# Mutating a minibinder against the outer-membrane lipoprotein carrier protein

The target is the outer-membrane lipoprotein carrier protein from Pseudomonadota.

Target sequence: MGMLARLGGLCALILLHSWLPAAAQAESIAQFDRFFEEVLTFKARFTQTIFDENLVPLEESSGQLRISRPGRFRWDYDPPVEQAIVADGERMWVYDIDLEQVTIRKLTDALGTSPAAVLSSGGNPKKNYRVKDLGQQGKIGWVSLHSKEETAIFSEIQLGFERGTLRLIQLLDDLGQITRIVLSDVKENIAIGAEWFAFEVPEGVDIIDEAG

Starting binder: SDKEKRRALMEFFKELRKNGIEFRDLKKEAKRARREGNEELYKLLSKIVREAFDQFFGFGVYKSSDLLSS

Backbone model:
Amino acid sequence: MGMLARLGGLCALILLHSWLPAAAQAESIAQFDRFFEEVLTFKARFTQTIFDENLVPLEESSGQLRISRPGRFRWDYDPPVEQAIVADGERMWVYDIDLEQVTIRKLTDALGTSPAAVLSSGGNPKKNYRVKDLGQQGKIGWVSLHSKEETAIFSEIQLGFERGTLRLIQLLDDLGQITRIVLSDVKENIAIGAEWFAFEVPEGVDIIDEAG
Amino acid sequence: SDKEKRRALMEFFKELRKNGIEFRDLKKEAKRARREGNEELYKLLSKIVREAFDQFFGFGVYKSSDLLSS
């Protein structure tokens, strides 16, 4: 038994340790698949910033997001935006509280352009989107979604996962606009009352019916 | 085109921001127009608010023919 055999043993142990660190973290695409396949309800606070092509902030907003798969979601924007977006699995209501006005759309019409509708899909979005694992940057694993529809408002949706939890959403358009949504206080698979996903048009509210 | 409409809307809101005019200010003006019976101004401003919300918050569907250019 020569010195080369003993060195070979040490090299094997070093090589074994050197590839284990990457195996201890889930691939970005695996975190993406878990989110869409295993997370049935989702609740989080959000902070949203819209940037122009020079990365200058144009608008900042915040609120609460609730999702109950399939196809049910609610976005409540804090003042001063103060809007509610509600989907019951068939229709989507965009309610402007200040203007006392509601726009009604078919949920299927929104699926190609709305991050809330994409996040609430009743299945993995790979059917309607080309999905690409962008790898890890720091602690965040990134996945991109490109709509298969050429008419999509946003050319790319990016989802950032930290330790299996969705923390970041970025919407990118062809004109260089970026919308960044940061999620906090994330709760998955909790009970969310069905009333959060029902909408009844208040009396005196103007209705813009785009659902036909 | 839809890209041209998005660009025009973005430039419009950049100008508003330069002048200290916020999204909620447009909503206030629309409410005032409705109270004063100025239906044409109310319709214009409320359409601008809807288009801005759709464009900037990602809830729009642009297959519709009801954008600002129509």

Every structure and binding outcome here is a computational prediction, not a measurement.

## Helix 1, helix 3 and the loop after it

Trial 1 applies p.Arg6Lys + p.Arg7Gly + p.Arg34Lys to the binder. Arg6 and Arg34 form salt bridges with target Asp173 and Asp206 respectively, and Arg7 rests against target Leu175. The set is predicted to be neutral, so the starting binder remains the parent sequence. Both lysines preserve the salt bridges, and Lys6 reaches target Leu175, perhaps compensating for the missing Arg7 side chain.

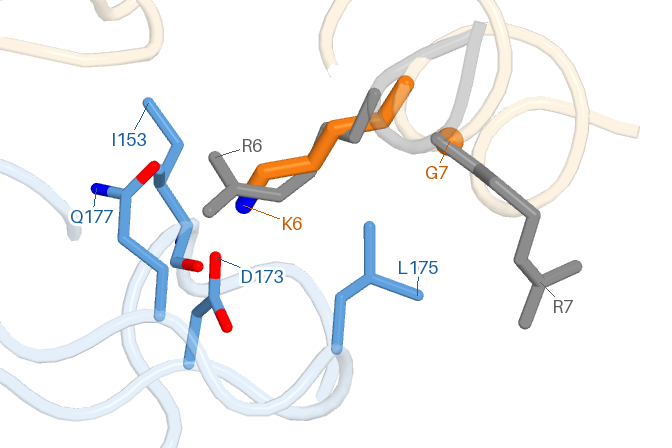
Binder p.Arg6Lys + p.Arg7Gly near target Ile153, Asp173 and Leu175, with old side chains gray, new ones orange and target residues blue. Each close-up shows one of several predicted models, with close polar atoms joined by dashes; the discussion ignores those that don't recur across predictions.

Trial 2 is p.Tyr42Ser + p.Phe53Val in helix 3. Tyr42 hydrogen-bonds to target Gln101 and Asp206, while Phe53 sits among target Tyr77, Gln83, Ile85 and Val94. The pair ranks worse and is dropped. No reliable binding pose emerges. The shorter side chains probably cannot reach their partners, but their effects cannot be separated.

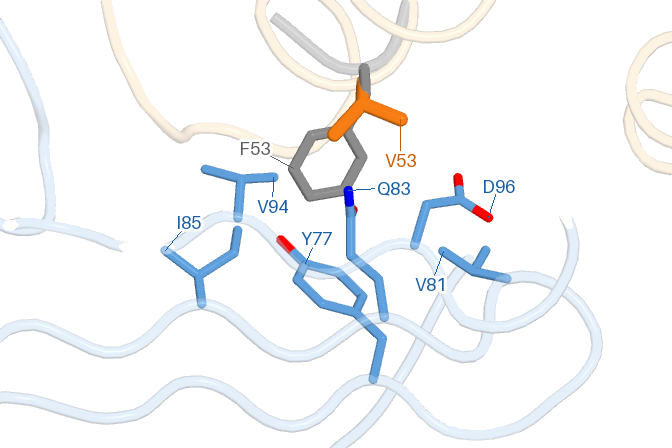
Binder p.Phe53Val with target Tyr77, Gln83, Ile85 and Val94.

Trial 3, p.Phe59Trp, changes a loop residue that touches target Trp75, Tyr77, Ile85 and Ala116. Predicted affinity increases, and this becomes the parent sequence. Trp59 keeps the backbone hydrogen bond to target Arg105, additionally reaches target Phe73, Met92 and Ser114, and hydrogen-bonds to target Tyr77. The larger indole likely fills this mostly hydrophobic pocket better, while offering an NH that phenylalanine lacks.

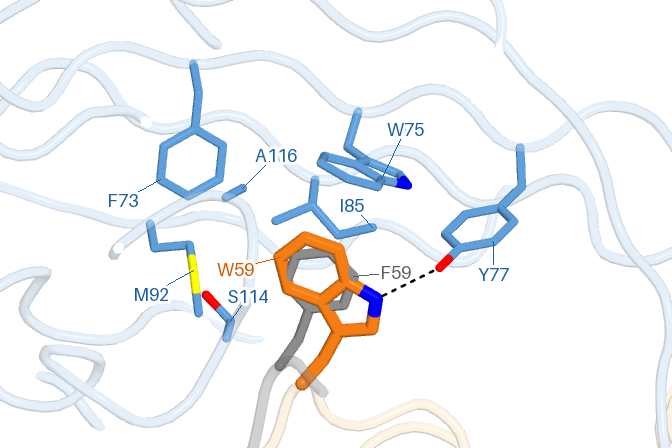
Binder p.Phe59Trp among target Phe73, Trp75, Tyr77 and Met92.

Trial 4 combines p.Arg24Glu + p.Phe56Gly. Arg24 in helix 2 leans on target Pro80, and Phe56 in helix 3 covers target Ile50 and Leu58. The variant ranks far worse and is discarded. It cannot be placed on the target with confidence. Glycine plausibly removes hydrophobic packing and loosens the helix, although this trial does not separate it from the charge reversal.

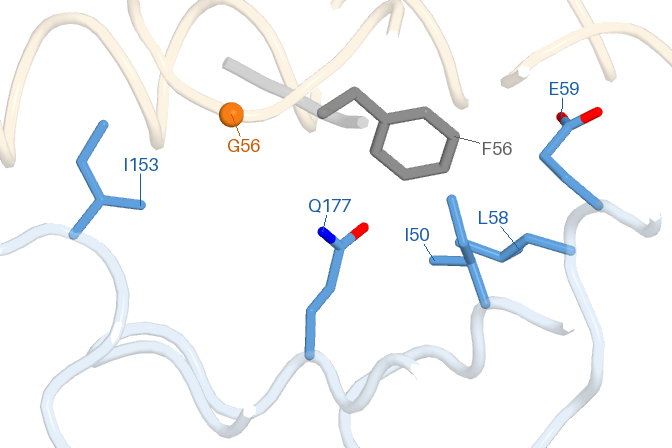
Binder p.Phe56Gly beside target Ile50, Leu58 and Gln177.

## The loops and neighboring helices

Trial 5 tests p.Glu22Gly, at a loop position with no lasting target contact. The mutation is predicted to be neutral and is not kept. Gly22 makes no steady contact either, which may explain the tolerance. Elsewhere, binder Lys63 now touches target Asp109.

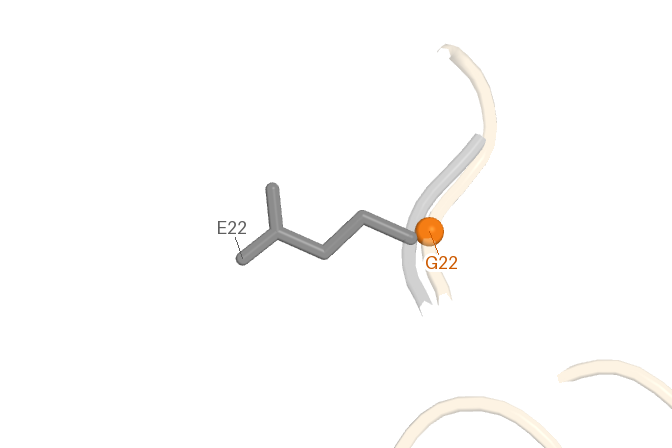
Binder p.Glu22Gly, with no target residue close enough to draw.

Trial 6 is p.Phe53His + p.Gly60Arg + p.Lys63Phe. Phe53 occupies the patch around target Ile85, Gly60 makes a backbone hydrogen bond to target Thr113, and Lys63 has no regular partner. Predicted affinity decreases sharply, so the parent sequence stays. The pose shifts: His53 engages only target Gln83, Arg60 and Phe63 merely graze the target, and Trp59 loses its backbone bond to target Arg105. A polar ring at 53 or bulk at 60 could each disturb the fit.

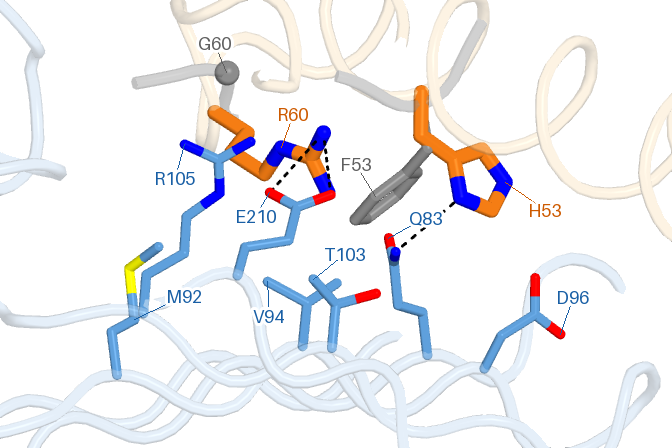
Binder p.Phe53His + p.Gly60Arg with target Gln83, Met92, Val94 and Arg105.

Trial 7, p.Ser69Pro, alters a residue near the C-terminus that makes no persistent target contact. The ranking is essentially unchanged, and Ser69 stays. Pro69 also lacks a partner, so its rigidity probably matters little.

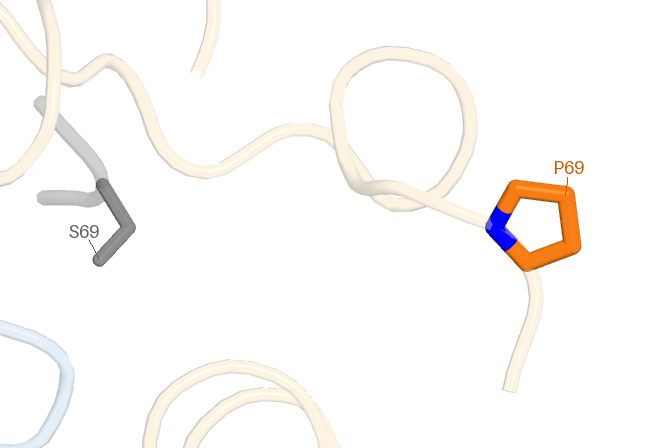
Binder p.Ser69Pro, with the old binder overlaid on the new pose and no target residue near enough to draw.

Trial 8 brings together p.Glu22Gly + p.Arg24Glu + p.Phe56Ile. Glu22 has no steady partner, Arg24 touches target Pro80, and Phe56 touches target Ile50 and Leu58. The combination is predicted to be beneficial, and all three mutations enter the parent sequence. Glu24 still meets target Pro80, while Ile56 retains target Ile50 and makes a backbone hydrogen bond to target Gln177. No single mutation can take the credit, but the tolerance of Glu24 suggests that Gly56 was the main problem in trial 4.

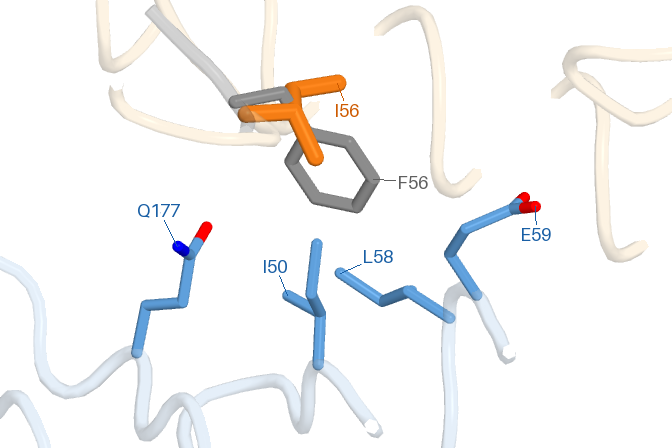
Binder p.Phe56Ile beside target Ile50, Leu58 and Gln177.

## Around the aromatic contacts

Trial 9 is p.Phe53Tyr + p.Tyr62His. Phe53 lies against target Tyr77, Gln83, Ile85 and Val94, and Tyr62 in the loop against target Thr151. The variant ranks worse and is set aside. His62 adds a contact with target Thr113, but Tyr53 touches only target Val81 and Gln83. Its hydroxyl may be costly to bury, pushing the ring away from its former hydrophobic partners.

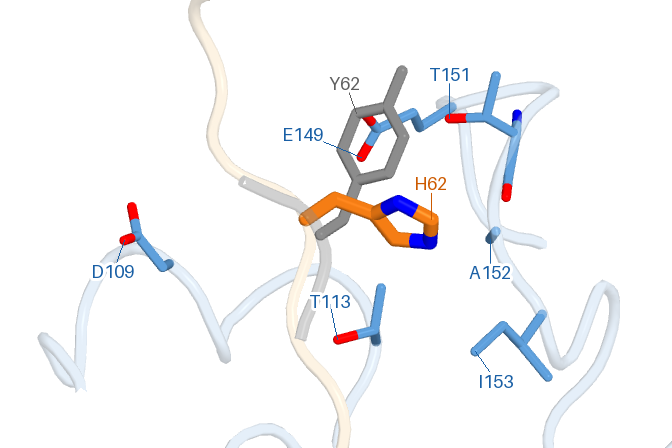
Binder p.Tyr62His near target Thr113, Thr151 and Ile153.

Trial 10 makes p.Glu24Tyr + p.Trp59Phe. Glu24 contacts target Pro80, and Trp59 fills the pocket around target Trp75. Predicted affinity decreases, and neither mutation is kept. Tyr24 still touches target Pro80, whereas Phe59 loses target Phe73 and Ala116 and the hydrogen bonds to target Tyr77 and Arg105. Given trial 3, the smaller ring is the likelier cause.

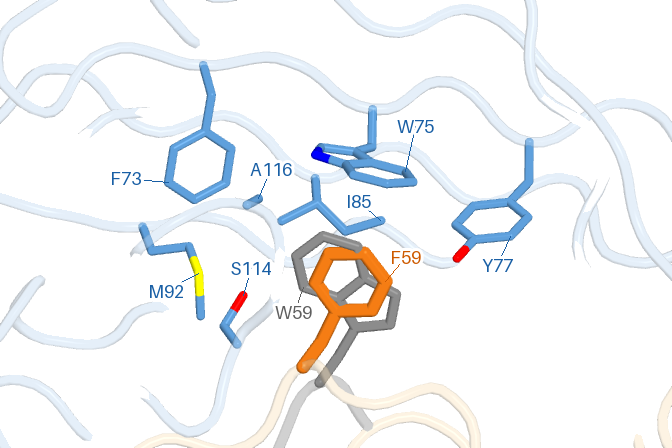
Binder p.Trp59Phe with target Phe73, Trp75, Tyr77 and Ala116.

Trial 11 is p.Met10Phe + p.Trp59Phe. Met10 in helix 1 touches target Leu58 and Gln177, with Trp59 seated as before. The pair is predicted to be deleterious and is dropped. Phe10 adds target Asp52 and Leu175 to its contacts, but Phe59 again gives up target Phe73, Ala116 and the Tyr77 hydrogen bond. Extra packing on helix 1 apparently cannot make up for the indole.

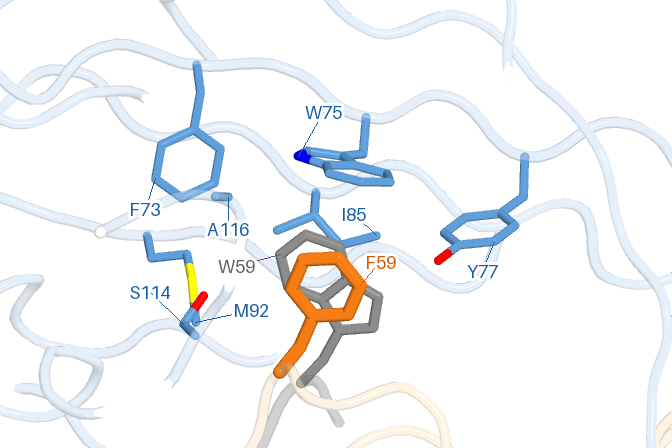
Binder p.Trp59Phe amid target Trp75, Tyr77, Ile85 and Met92.

## Helices 2 and 3

Trial 12, p.Glu29Ala + p.Glu51Asn, replaces a glutamate in each of these helices, neither in steady contact with the target. It ranks better and becomes the parent sequence. The new residues have no steady partners either, so their contacts do not explain the gain. Elsewhere, binder Phe23 and Gln55 gain backbone hydrogen bonds to target Glu59 and Gln177 respectively, while helix 1 loses salt bridges to target Asp173 and Asp174. Less negative charge might suit this carboxylate-rich site.

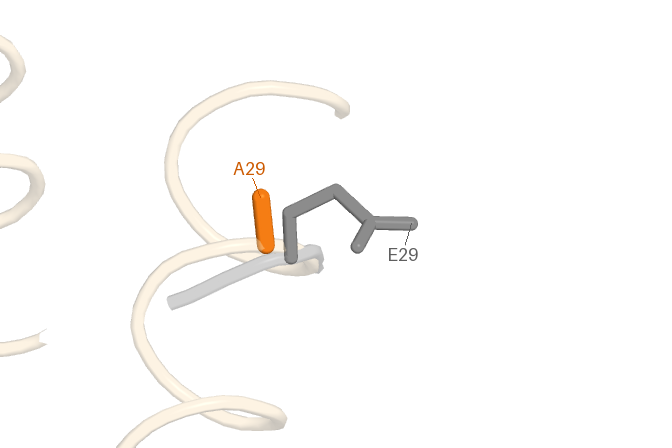
Binder p.Glu29Ala, with no target residue within drawing range.

Trial 13 tests p.Phe53Ser alone. Phe53 now contacts target Tyr77, Val81, Gln83, Ile85 and Val94. The mutation is predicted to be strongly deleterious and is rejected. Ser53 offers only a hydrogen bond to target Gln83. This is the clearest sign that the position needs hydrophobic bulk, in line with the variants carrying valine, histidine and tyrosine, all smaller or more polar than phenylalanine.

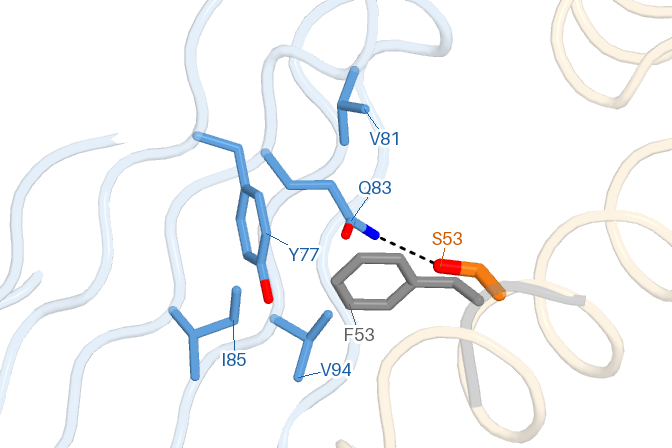
Binder p.Phe53Ser with target Tyr77, Val81, Gln83, Ile85 and Val94.

Trial 14 is p.Phe23Trp + p.Ser46Glu. The Phe23 ring rests on target Val81, and Ser46 hydrogen-bonds to target Gln101. The variant ranks far worse, leaving the parent sequence unchanged. The binder adopts another pose, with Trp23 on target Ala152 and Glu46 on target Leu175. Either larger side chain may be incompatible with the earlier arrangement.

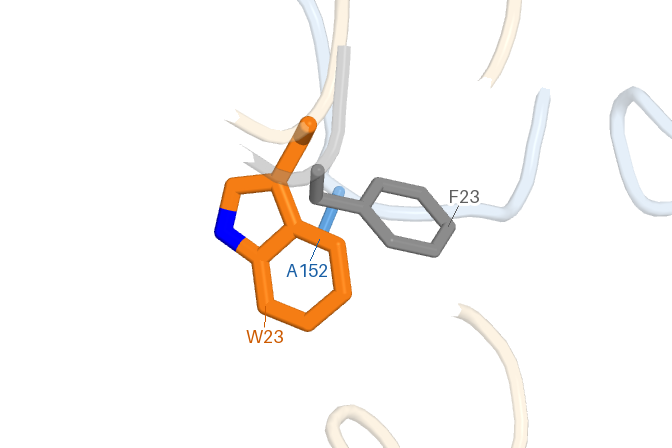
Binder p.Phe23Trp near target Ala152, with the old binder overlaid on the new pose.

## The end of helix 3 and helix 1

Trial 15 applies p.Phe57Gly + p.Gly58Asn + p.Trp59Phe. Phe57 touches target Ile50, Glu59, Tyr77 and Val81, Gly58 brushes target Thr113 to Pro115, and Trp59 occupies its pocket. Predicted affinity decreases greatly, and the set is discarded. No dependable pose is found. Other variants reverting to Phe59 suffer less, so losing the Phe57 ring or the flexibility of Gly58 probably adds to the damage.

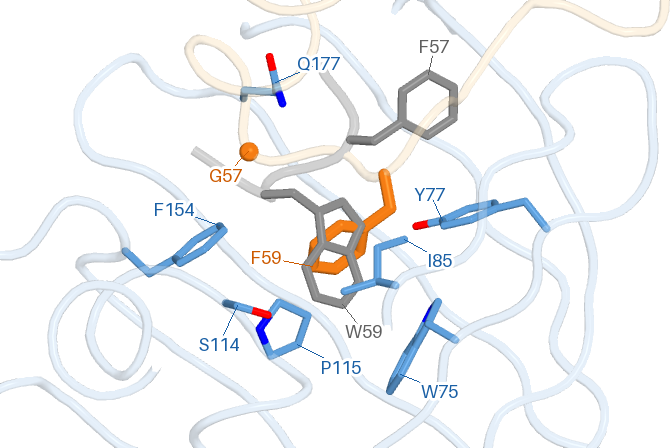
Binder p.Phe57Gly + p.Trp59Phe overlaid on the earlier pose, with target Trp75, Tyr77, Ile85 and Pro115.

Trial 16 is p.Lys14Val + p.Asp54Asn + p.Gln55His. Lys14 and Asp54 form salt bridges with target Glu53 and Arg105 respectively, and Gln55 makes a backbone hydrogen bond to target Gln177. The variant ranks worse and is not retained. Val14 touches target Leu58, while Asn54 and His55 make only glancing contacts. The lost salt bridges and hydrogen bond are a plausible cause, though their shares are unknown.

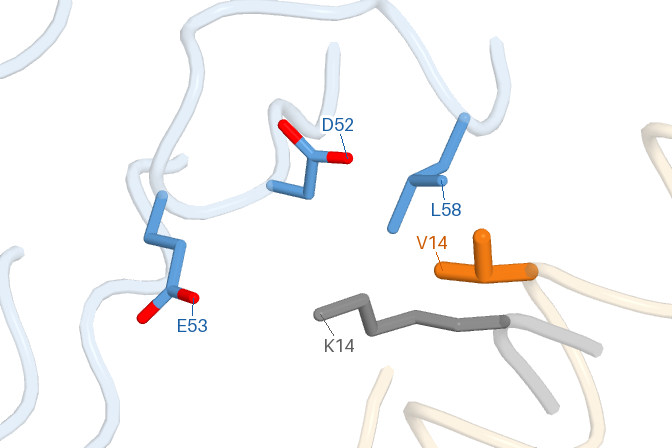
Binder p.Lys14Val beside target Asp52, Glu53 and Leu58.

## The interface as a whole

The best design comes from trial 12 and ranks far better than the start, with a confidently predicted interface. It carries p.Glu22Gly + p.Arg24Glu + p.Glu29Ala + p.Glu51Asn + p.Phe56Ile + p.Phe59Trp.

Final binder: SDKEKRRALMEFFKELRKNGIGFEDLKKAAKRARREGNEELYKLLSKIVRNAFDQIFGWGVYKSSDLLSS

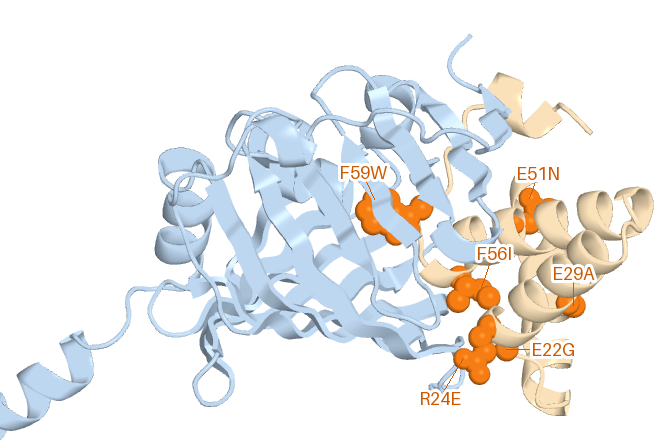
The final complex, with the target pale blue, the binder pale orange and side chains that differ from the start as orange spheres.

The predictions favor a hydrophobic center formed by helix 3 and the following loop. Single mutations support tryptophan at binder position 59, beside target Phe73, Trp75 and Tyr77, and phenylalanine at 53, against target Ile85 and Val94. Combined mutations suggest, less directly, a hydrophobic residue such as isoleucine at 56, phenylalanine at 57, and glycine at 58 and 60.

Around that center, the favored design pairs binder Lys14 with target Glu53 and binder Asp54 with target Arg105, and has uncharged residues at 29 and 51. The predictions disfavor small or polar side chains at 53 and a smaller ring at 59, as well as combinations that put glycine at 56 or 57 or enlarge residues 23, 46 or 60.